A tyrosine on a β-strand, accompanied by acidic residues and two proline-containing loops, marked the site addressed on the target, a DUF4242 domain-containing protein from Pseudonocardiaceae. The binder was an antibody Fv. All structures were modelled, and each outcome reflects a computed assessment of the interface, not a measured affinity.

Target sequence: MTDTAARLFLVECYLPGAQQDEVAAALRRVLAEGRGSTGFAGCLAIPVDDSYFCMLTGDAPDELELTFRRAGVPFERIVEATRVTPAPPVPPPTAPPVPHQGELPVPQQGERCAFRKV

Starting Fv: VH: EVQLLESGGGLVQPGGSLRLSCAASGFTFSDYYMSWVRQAPGKGLEWVSSIITREDNTYYADSVKGRFTISRDNSKNTLYLQMNSLRAEDTAVYYCARGPKRGEPRRIGFDVWGQGTTVTVSS VL: QAVLTQPASLSASPGASASLTCTLRSGFSVGGYGIYWYQQKPGSPPQYLLRYYSDSAKQQGSGVPSRFSGSKDASANAGILLISGLQSEDEADYYCMIAHLGVYVFGGGTKLTVL

Predicted structure:
Amino acid sequence: MTDTAARLFLVECYLPGAQQDEVAAALRRVLAEGRGSTGFAGCLAIPVDDSYFCMLTGDAPDELELTFRRAGVPFERIVEATRVTPAPPVPPPTAPPVPHQGELPVPQQGERCAFRKV
Amino acid sequence: EVQLLESGGGLVQPGGSLRLSCAASGFTFSDYYMSWVRQAPGKGLEWVSSIITREDNTYYADSVKGRFTISRDNSKNTLYLQMNSLRAEDTAVYYCARGPKRGEPRRIGFDVWGQGTTVTVSS
Amino acid sequence: QAVLTQPASLSASPGASASLTCTLRSGFSVGGYGIYWYQQKPGSPPQYLLRYYSDSAKQQGSGVPSRFSGSKDASANAGILLISGLQSEDEADYYCMIAHLGVYVFGGGTKLTVL
């Protein structure tokens, strides 16, 4: 292992009554306090739940925790995450024409974190 | 049955200190945000302080910042309010109130209240 | 300047409806806030009634009758508590509340009299 890839974290935040620009300002404060590989990877605000969920890169969860505390931004939980992107659709296999006899194609069984088309 | 029971109120001189306690039962205390809300005689409700499930995430009304400290002991199912440098305007009934459960997508308000404990600050 | 303003009192007849308002100060847009409502009877602690953010994001308190409902009036910048089919036990003080930046703020309360 020669290089360490930046680790991705989900930070769950609850800030009652925060408006969108106030969430953005809080995130700017967090990033200003960031060290090492700390970086912004996305954020979803859910105003009806007074919540926002930020994806950040960083070196360790303890370092991100200190970063949020230095920024004065509260959080509920920091957990390491893995980004999931759907692969491009696999071309369907070449199949003979199927008579339409009232049967339905059996859906591909989904593994837990993956969905595949036939 | 879900219950909250406050204690520790009393008569104190200005500049004095009191510690309020709130004993919780009938629910998983450590999962819930907790608050103190007060009501001066003949007046409306005033939020005082909240603590989320983490002991270091605390919020205070401007009127009490620097004088009051909210804390919790999850092993004893107990919420505390340390009140220092008390003033006449702190005279009130102090309610312990249960806030939202951590991690729930729907955020309910203060859904369980104790009966309150009375704090009187007078010379 | 108070963040939330409620009328001090309101009277209504049994069986009628009461519409209680909670007006946000200029600079706060009601559309961006969940409005919480509490009922308090003399000598008792408050009771949570409901939260209204929108028709798709609202929460009724446990055991609170459906004749209590929330809404918003955007043109008045106000949250609304509607109590239909008024009963004598609905006579109480009613408080609204919002959260703002992790701080909670109550309105001054409305005394509802049912006559």
């Amino acid at each position: 292992m020669t290089d360490t890839a930046a680790r991705l974290f989900l930070v769950e935040c609850y800030l009652p009554g925060a408006q969108q620009d106030e969430v953005a300002a809080a995130l700017r404060r967090v990033l200003a306090e960031g060290r090492g590989s700390t970086g912004f990877a996305g954020c979803l605000a859910i105003p009806v739940d007074d919540s926002y969920f930020c994806m950040l890169t960083g070196d360790a969860p303890d370092e991100l925790e200190l970063t949020f505390r230095r920024a004065g931004v509260p959080f509920e939980r920091i957990v390491e995450a893995t980004r999931v992107t759907p692969a491009p659709p696999v071309p369907p296999p070449t199949a003979p024409p199927v008579p339409h006899q009232g049967e339905l194609p059996v859906p591909q069984q989904g593994e837990r974190c993956a969905f595949r088309k036939v | 049955e879900v219950q909250l029971l406050e204690s520790g109120g009393g008569l104190v001189q200005p500049g004095g200190s009191l510690r309020l306690s709130c004993a919780a039962s009938g629910f998983t205390f450590s999962d819930y945000y907790m608050s103190w809300v007060r009501q001066a005689p003949g007046k409306g409700l005033e939020w005082v302080s909240s603590i989320i499930t983490r002991e270091d995430n605390t919020y205070y009304a401007d009127s009490v910042k620097g004088r009051f400290t909210i804390s919790r002991d999850n092993s004893k199912n107990t919420l505390y309010l340390q009140m220092n440098s008390l003033r006449a305007e702190d005279t009130a009934v102090y309610y312990c109130a249960r806030g939202p459960k951590r991690g729930e997508p729907r955020r309910i308000g203060f859904d369980v209240w104790g009966q309150g404990t009375t704090v009187t600050v007078s010379s | 300047q108070a963040v939330l303003t409620q009328p001090a009192s309101l009277s209504a007849s049994p069986g009628a409806s009461a519409s209680l308002t909670c007006t946000l100060r200029s600079g706060f847009s009601v559309g961006g806030y969940g409005i919480y409502w509490y009922q308090q009877k003399p000598g008792s602690p408050p009771q949570y009634l409901l939260r209204y953010y929108s028709d798709s994001a609202k929460q009724q308190g446990s055991g609170v009758p459906s004749r209590f409902s929330g809404s918003k009036d955007a043109s008045a910048n106000a949250g609304i508590l509607l109590i239909s089919g008024l009963q004598s036990e609905d006579e109480a003080d009613y408080y609204c509340m919002i959260a703002h930046l992790g701080v909670y703020v109550f309105g001054g309360g409305t005394k509802l009299t049912v006559l």

Binder residues are labelled HC (heavy chain) or LC (light chain) and numbered sequentially along each chain; unlabelled residues belong to the target. In the starting model, HC Tyr33 and HC Arg107 lay against that tyrosine, Tyr14, while the LC reached the segments around Pro16 and Val48. Each variant was made from, and compared with, the best design so far, termed the reference.

## Variant 1: HC R106E

Predicted affinity increased greatly with HC R106E. The arginine, in CDR-H3, had only grazed Asp49, and the glutamate made no persistent target contact. Elsewhere, HC Arg54 lost its salt bridge to Glu65. These contacts did not explain the gain. The variant became the reference.

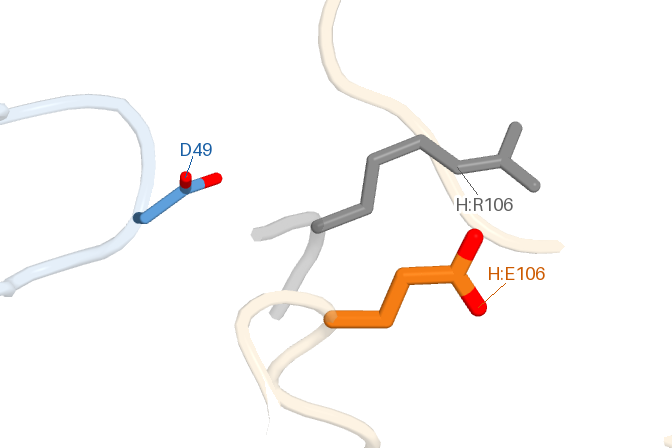
HC R106E near Asp49, with the old side chain in gray, the new one in orange and target residues in blue. The close-ups each come from a single predicted structure, whose polar contacts are dashed; the text goes by what most predictions agree on, which may be fewer bonds.

## Variant 2: LC R51N+Y53R+H100K

LC R51N+Y53R+H100K was predicted to be strongly deleterious. The framework residue LC Arg51 had paired with Asp50 and hydrogen-bonded to the Val48 backbone, and the shorter, neutral asparagine did neither. New salt bridges joined LC Arg53 to Asp50 and LC Lys100 to Glu22, but CDR-H3 lost contacts with Tyr14 and Glu76. Removal of LC Arg51 was a plausible cause, although it was not tested alone.

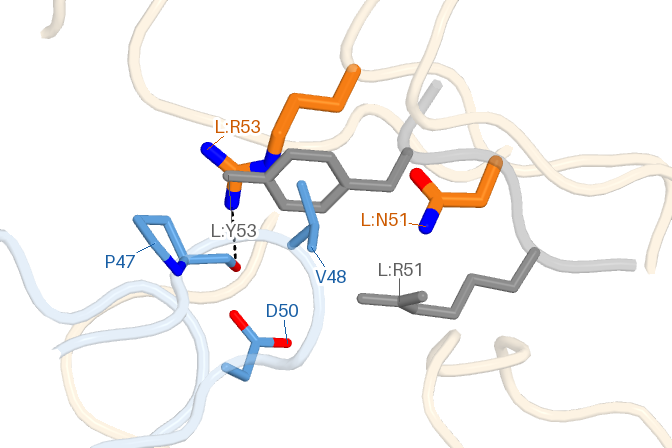
LC R51N+Y53R beside Pro47, Val48 and Asp50.

## Variant 3: HC R54K + LC H100I+L101I

HC R54K + LC H100I+L101I was expected to yield a much weaker binder. In the reference, HC Arg54 lay against Phe75, LC His100 hydrogen-bonded to Glu22, and LC Leu101 contacted Leu15, Pro16 and Ala18. Isoleucine could not supply the histidine's side-chain hydrogen bond, but the variant was not reliably placed on the target, leaving the cause unresolved.

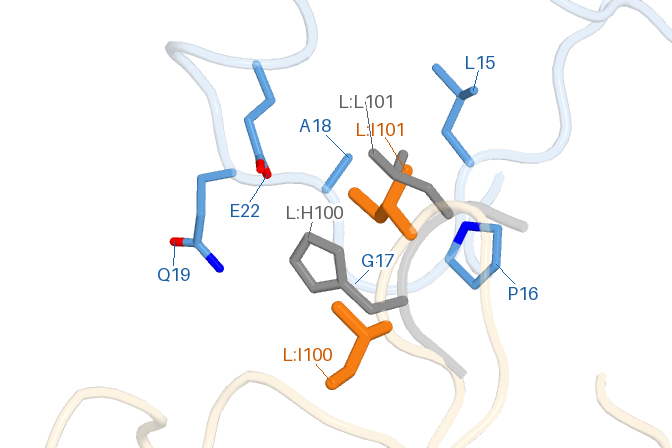
LC H100I+L101I, overlaid on the reference pose, near Leu15 to Gln19 and Glu22.

## Variant 4: HC E106R + LC Y53K+A57G

Predicted binding was improved by HC E106R + LC Y53K+A57G. LC Tyr53 had rested against Pro47 and Val48; the lysine kept the Pro47 contact, hydrogen-bonded to its backbone and formed a salt bridge with Asp50. LC Gly57 retained little of the alanine's contact with Val48. The restored HC Arg106 now engaged Asp49 through a salt bridge and a backbone hydrogen bond.

Positive charge probably suited this pair of aspartates, but no substitution could be credited individually, especially as removing HC Arg106 had been favorable in variant 1. All three were carried forward.

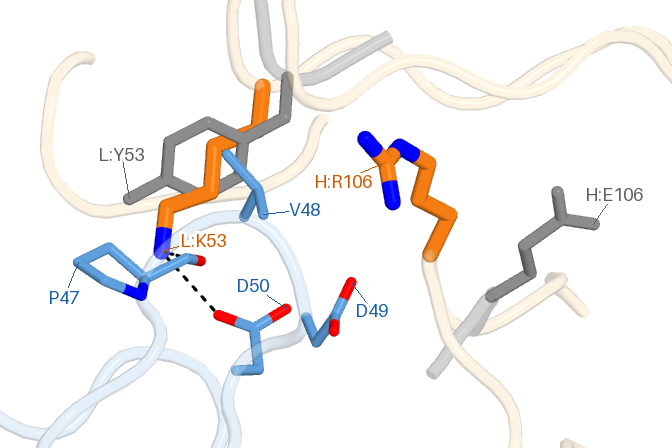
HC E106R + LC Y53K along Pro47, Val48, Asp49 and Asp50.

## Variant 5: HC Y59W + LC G57V+L101E

With HC Y59W + LC G57V+L101E, predicted affinity decreased sharply. HC Tyr59 and LC Gly57 had made only marginal contacts, whereas LC Leu101 had sat against Leu15 and Ala18. A carboxylate may have been poorly tolerated by these nonpolar neighbors, but without a dependable model of the complex, added bulk at the other positions could not be excluded.

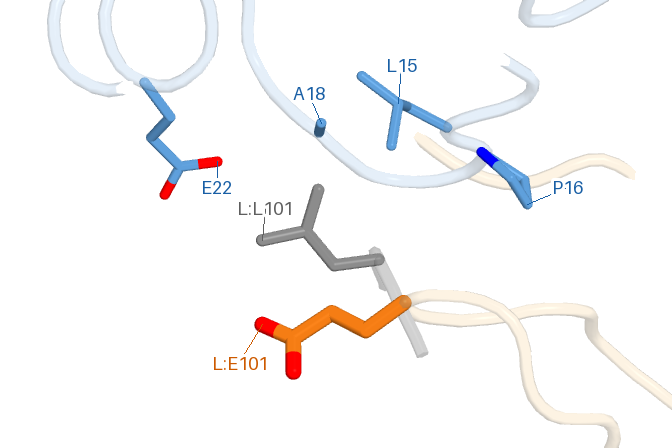
LC L101E with Leu15, Pro16, Ala18 and Glu22.

## Variant 6: HC R107D

The single substitution HC R107D greatly reduced predicted binding. The arginine had lain against Tyr14, hydrogen-bonded to Ser51 and the Asp49 backbone, and formed a salt bridge with Glu76. Aspartate merely brushed Val48 and Asp49, and the HC Gly103 backbone bond to Glu76 also disappeared. The new side chain appeared both too short for this network and unsuited in charge to its acidic surroundings.

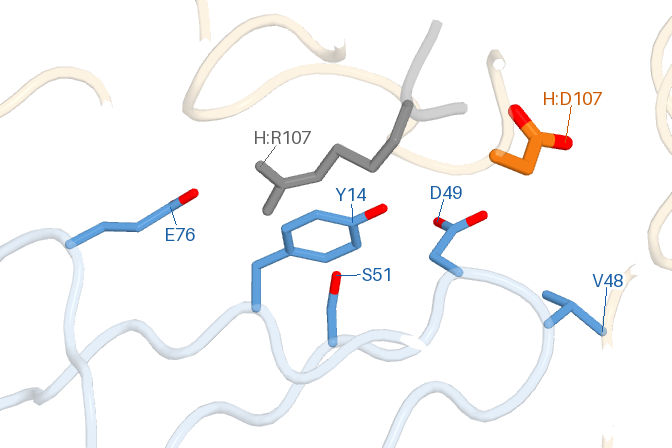
HC R107D among Tyr14, Val48, Asp49, Ser51 and Glu76.

## Variant 7: HC N57F

HC N57F was predicted to be beneficial. The asparagine, in CDR-H2, had contacted only Pro74, whereas phenylalanine extended across Arg69, Gly72, Val73, Pro74 and Phe75. The broad ring probably covered this largely nonpolar loop more effectively than a small amide could. This variant became the reference.

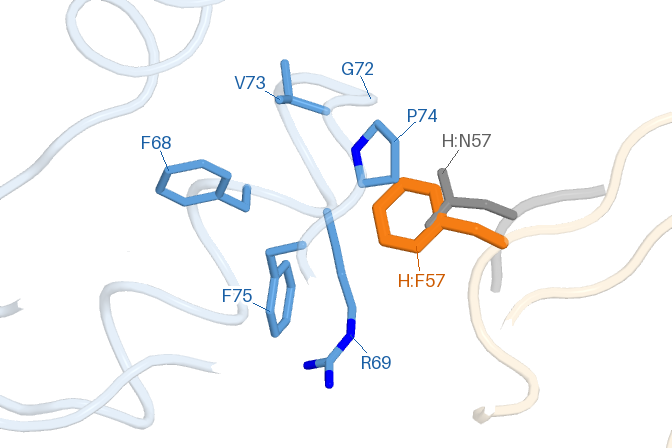
HC N57F facing Phe68, Arg69 and Gly72 to Phe75.

## Variant 8: HC F57I

The HC F57I variant was expected to be a weaker binder. Contact at this position shrank back to Pro74, HC Asp56 no longer nestled against Arg69, and HC Gly103 lost its bond to Glu76. Hydrophobicity alone thus seemed insufficient without the reach and flat face of the ring.

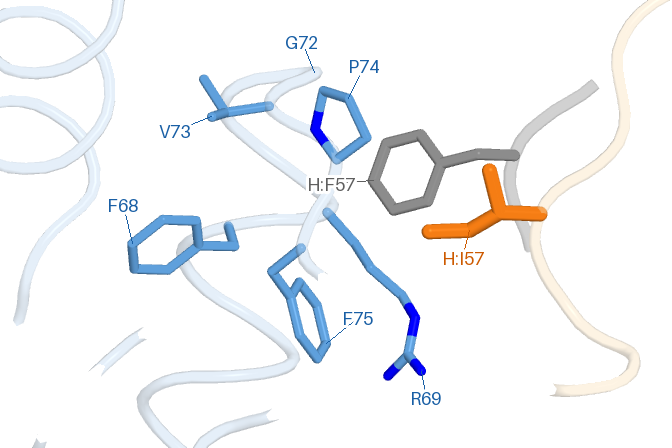
HC F57I beside Arg69 and the loop around Pro74.

## Variant 9: HC F57V+P100M + LC L101T

Predicted affinity decreased substantially for HC F57V+P100M + LC L101T. HC Val57 had no stable target contact, and LC Thr101 kept the backbone bond to Pro16 but lost Leu15 and Ala18. HC Met100 met Tyr14 as the proline had, while HC Tyr33 lost its hydrogen bond to Glu76. Diminished nonpolar contact with both loops was a likely explanation, though the contributions could not be separated.

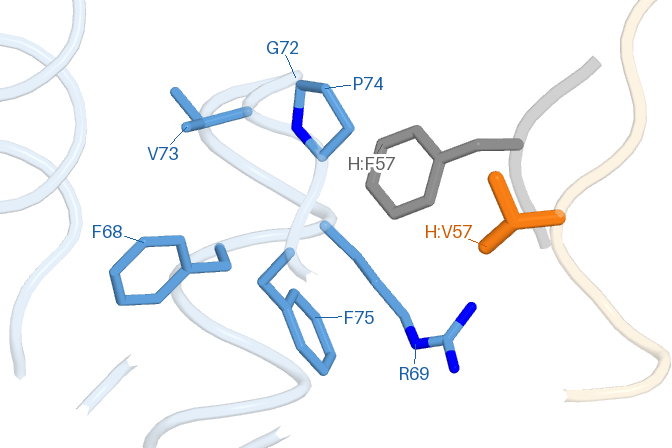
HC F57V with Phe68, Arg69 and Gly72 to Phe75.

## Variant 10: HC D56Y

HC D56Y left predicted binding essentially unchanged. The aspartate's salt bridge to Arg69 gave way to a tyrosine that lay along Arg69 and Glu65 and hydrogen-bonded to the latter. HC Arg54 lost a bond to the Phe75 backbone, but also its proximity to the like-charged Arg69. Gains and losses may have cancelled, and the aspartate was retained.

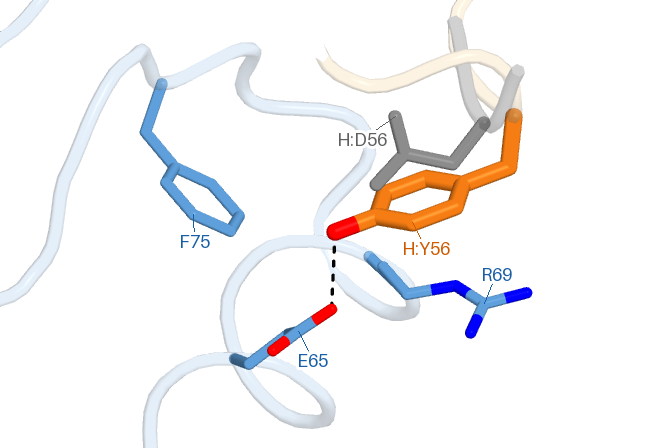
HC D56Y near Glu65, Arg69 and Phe75.

## Variant 11: HC I52L+F57R + LC R51N

The combination HC I52L+F57R + LC R51N was predicted to be highly deleterious. HC Ile52 had scarcely reached Phe75, but the other substitutions removed the ring covering the Pro74 loop and an arginine paired with Asp50. HC Arg57 might also have been repelled by Arg69. No trustworthy binding arrangement emerged, so these explanations remained tentative.

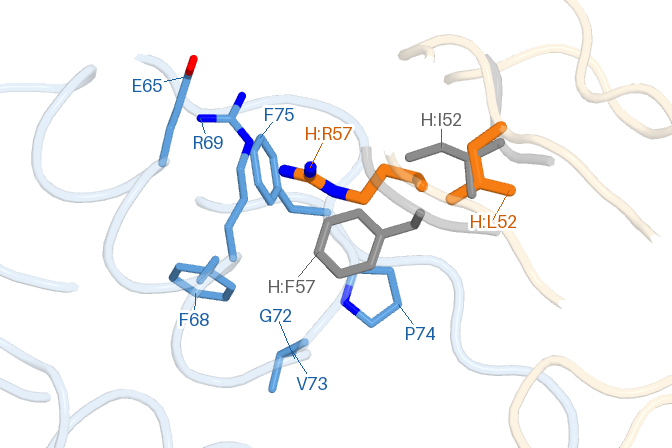
HC I52L+F57R, overlaid on the reference pose, near Glu65, Arg69, Pro74 and Phe75.

## Variant 12: HC R54Y + LC G32N+H100R

HC R54Y + LC G32N+H100R was predicted to be neutral. HC Tyr54 preserved the interactions with Phe75 and removed a positive charge near Arg69, but lost the bond to the Glu76 backbone; HC Phe57 also lost contact with Phe75. LC Arg100 still bonded to Gly17 and formed a salt bridge with Glu22, while LC Asn32 stayed peripheral. Opposing effects could have been concealed, and the reference was kept.

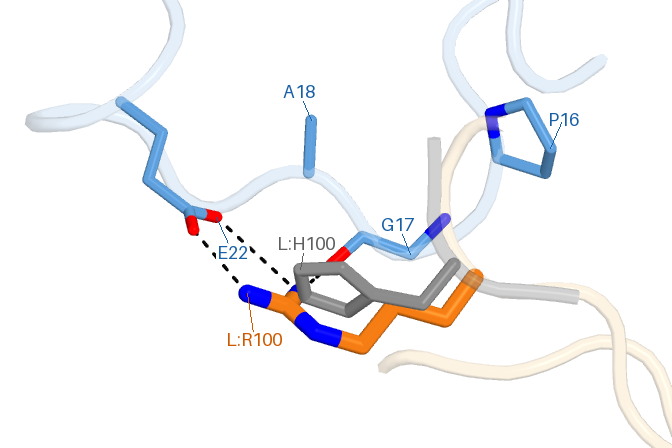
LC H100R beside Pro16, Gly17, Ala18 and Glu22.

## Variant 13: LC A99V

Predicted affinity remained about the same after LC A99V. Both side chains rested against Pro16, suggesting room for a slightly larger nonpolar group but little to gain from it. The substitution was not carried forward.

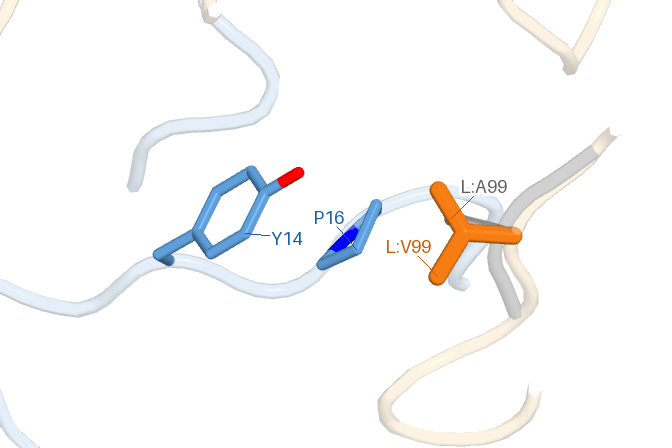
LC A99V next to Tyr14 and Pro16.

## Variant 14: LC L101I

The LC L101I variant was expected to bind about as well as the reference. Isoleucine maintained the backbone hydrogen bond with Pro16 and the contact with Ala18, losing that with Leu15, which therefore appeared dispensable. Leucine was retained.

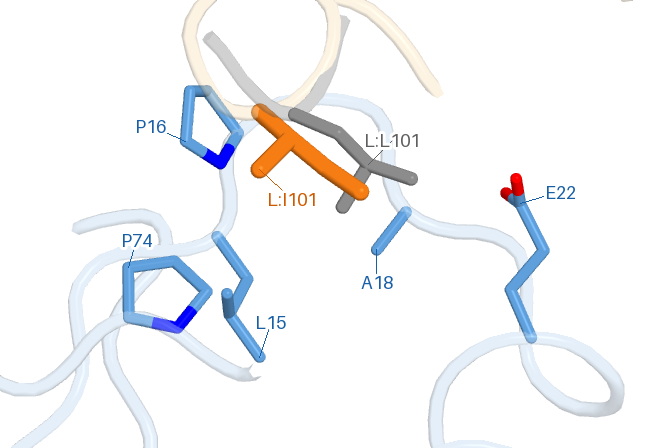
LC L101I with Leu15, Pro16, Ala18, Glu22 and Pro74.

## Variant 15: LC G102R

Predicted binding was markedly reduced by LC G102R. The glycine had no persistent target contact in the reference, and arginine only skimmed Pro74. However, HC Phe57 lost its contact with Phe75, and HC Arg107 no longer lay closely against Asp49. The large side chain may have crowded neighboring loops or disturbed a CDR-L3 conformation that depended on glycine.

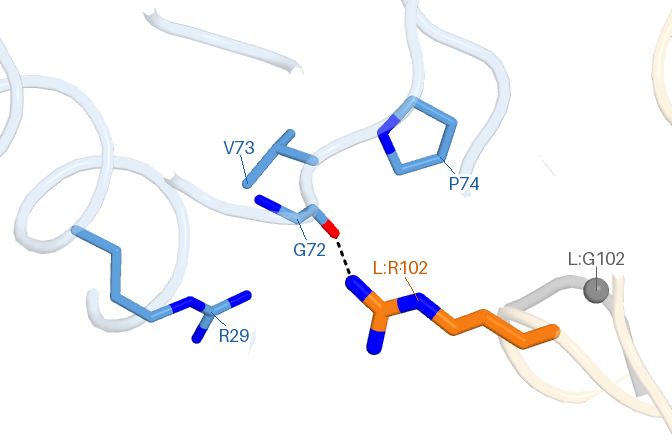
LC G102R near Arg29, Gly72, Val73 and Pro74.

## Final design and site preferences

Variant 7 was the best overall and was expected to be a much stronger binder than the starting Fv, with a confidently modelled interface. It differed from the start by HC N57F + LC Y53K+A57G, HC position 106 having returned to arginine.

Final Fv: VH: EVQLLESGGGLVQPGGSLRLSCAASGFTFSDYYMSWVRQAPGKGLEWVSSIITREDFTYYADSVKGRFTISRDNSKNTLYLQMNSLRAEDTAVYYCARGPKRGEPRRIGFDVWGQGTTVTVSS VL: QAVLTQPASLSASPGASASLTCTLRSGFSVGGYGIYWYQQKPGSPPQYLLRYKSDSGKQQGSGVPSRFSGSKDASANAGILLISGLQSEDEADYYCMIAHLGVYVFGGGTKLTVL

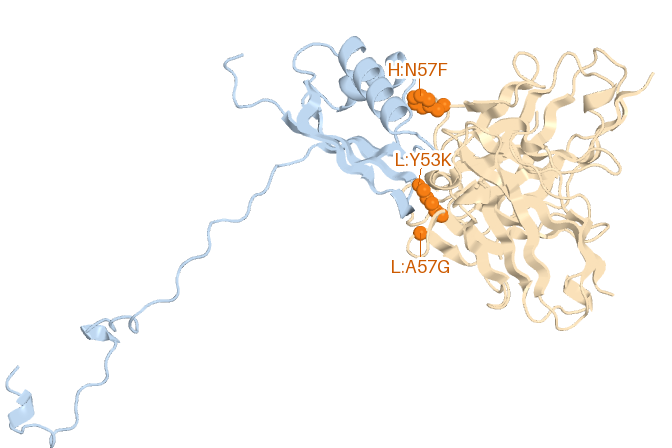
The final complex, with the target in pale blue, the binder in pale orange and side chains differing from the start as orange spheres.

The predictions favored long, basic side chains at the acidic part of the site, most clearly HC Arg107, which linked Tyr14, Asp49, Ser51 and Glu76 alongside the aromatic HC Tyr33. LC Arg51 and LC Lys53 complemented Asp50, although support for them came only from combined substitutions. The two loops favored nonpolar partners: an aromatic ring at HC position 57 over Pro74, and leucine or isoleucine at LC position 101, with its backbone bonded to Pro16.

HC positions 54 and 56 and LC positions 32, 99 and 100 accepted some variation without predicted gain. The predictions disfavored charge reversal at HC Arg107, smaller aliphatic replacements for HC Phe57, a bulky residue in place of LC Gly102 and, less certainly, loss of LC Arg51 or a polar side chain at LC position 101.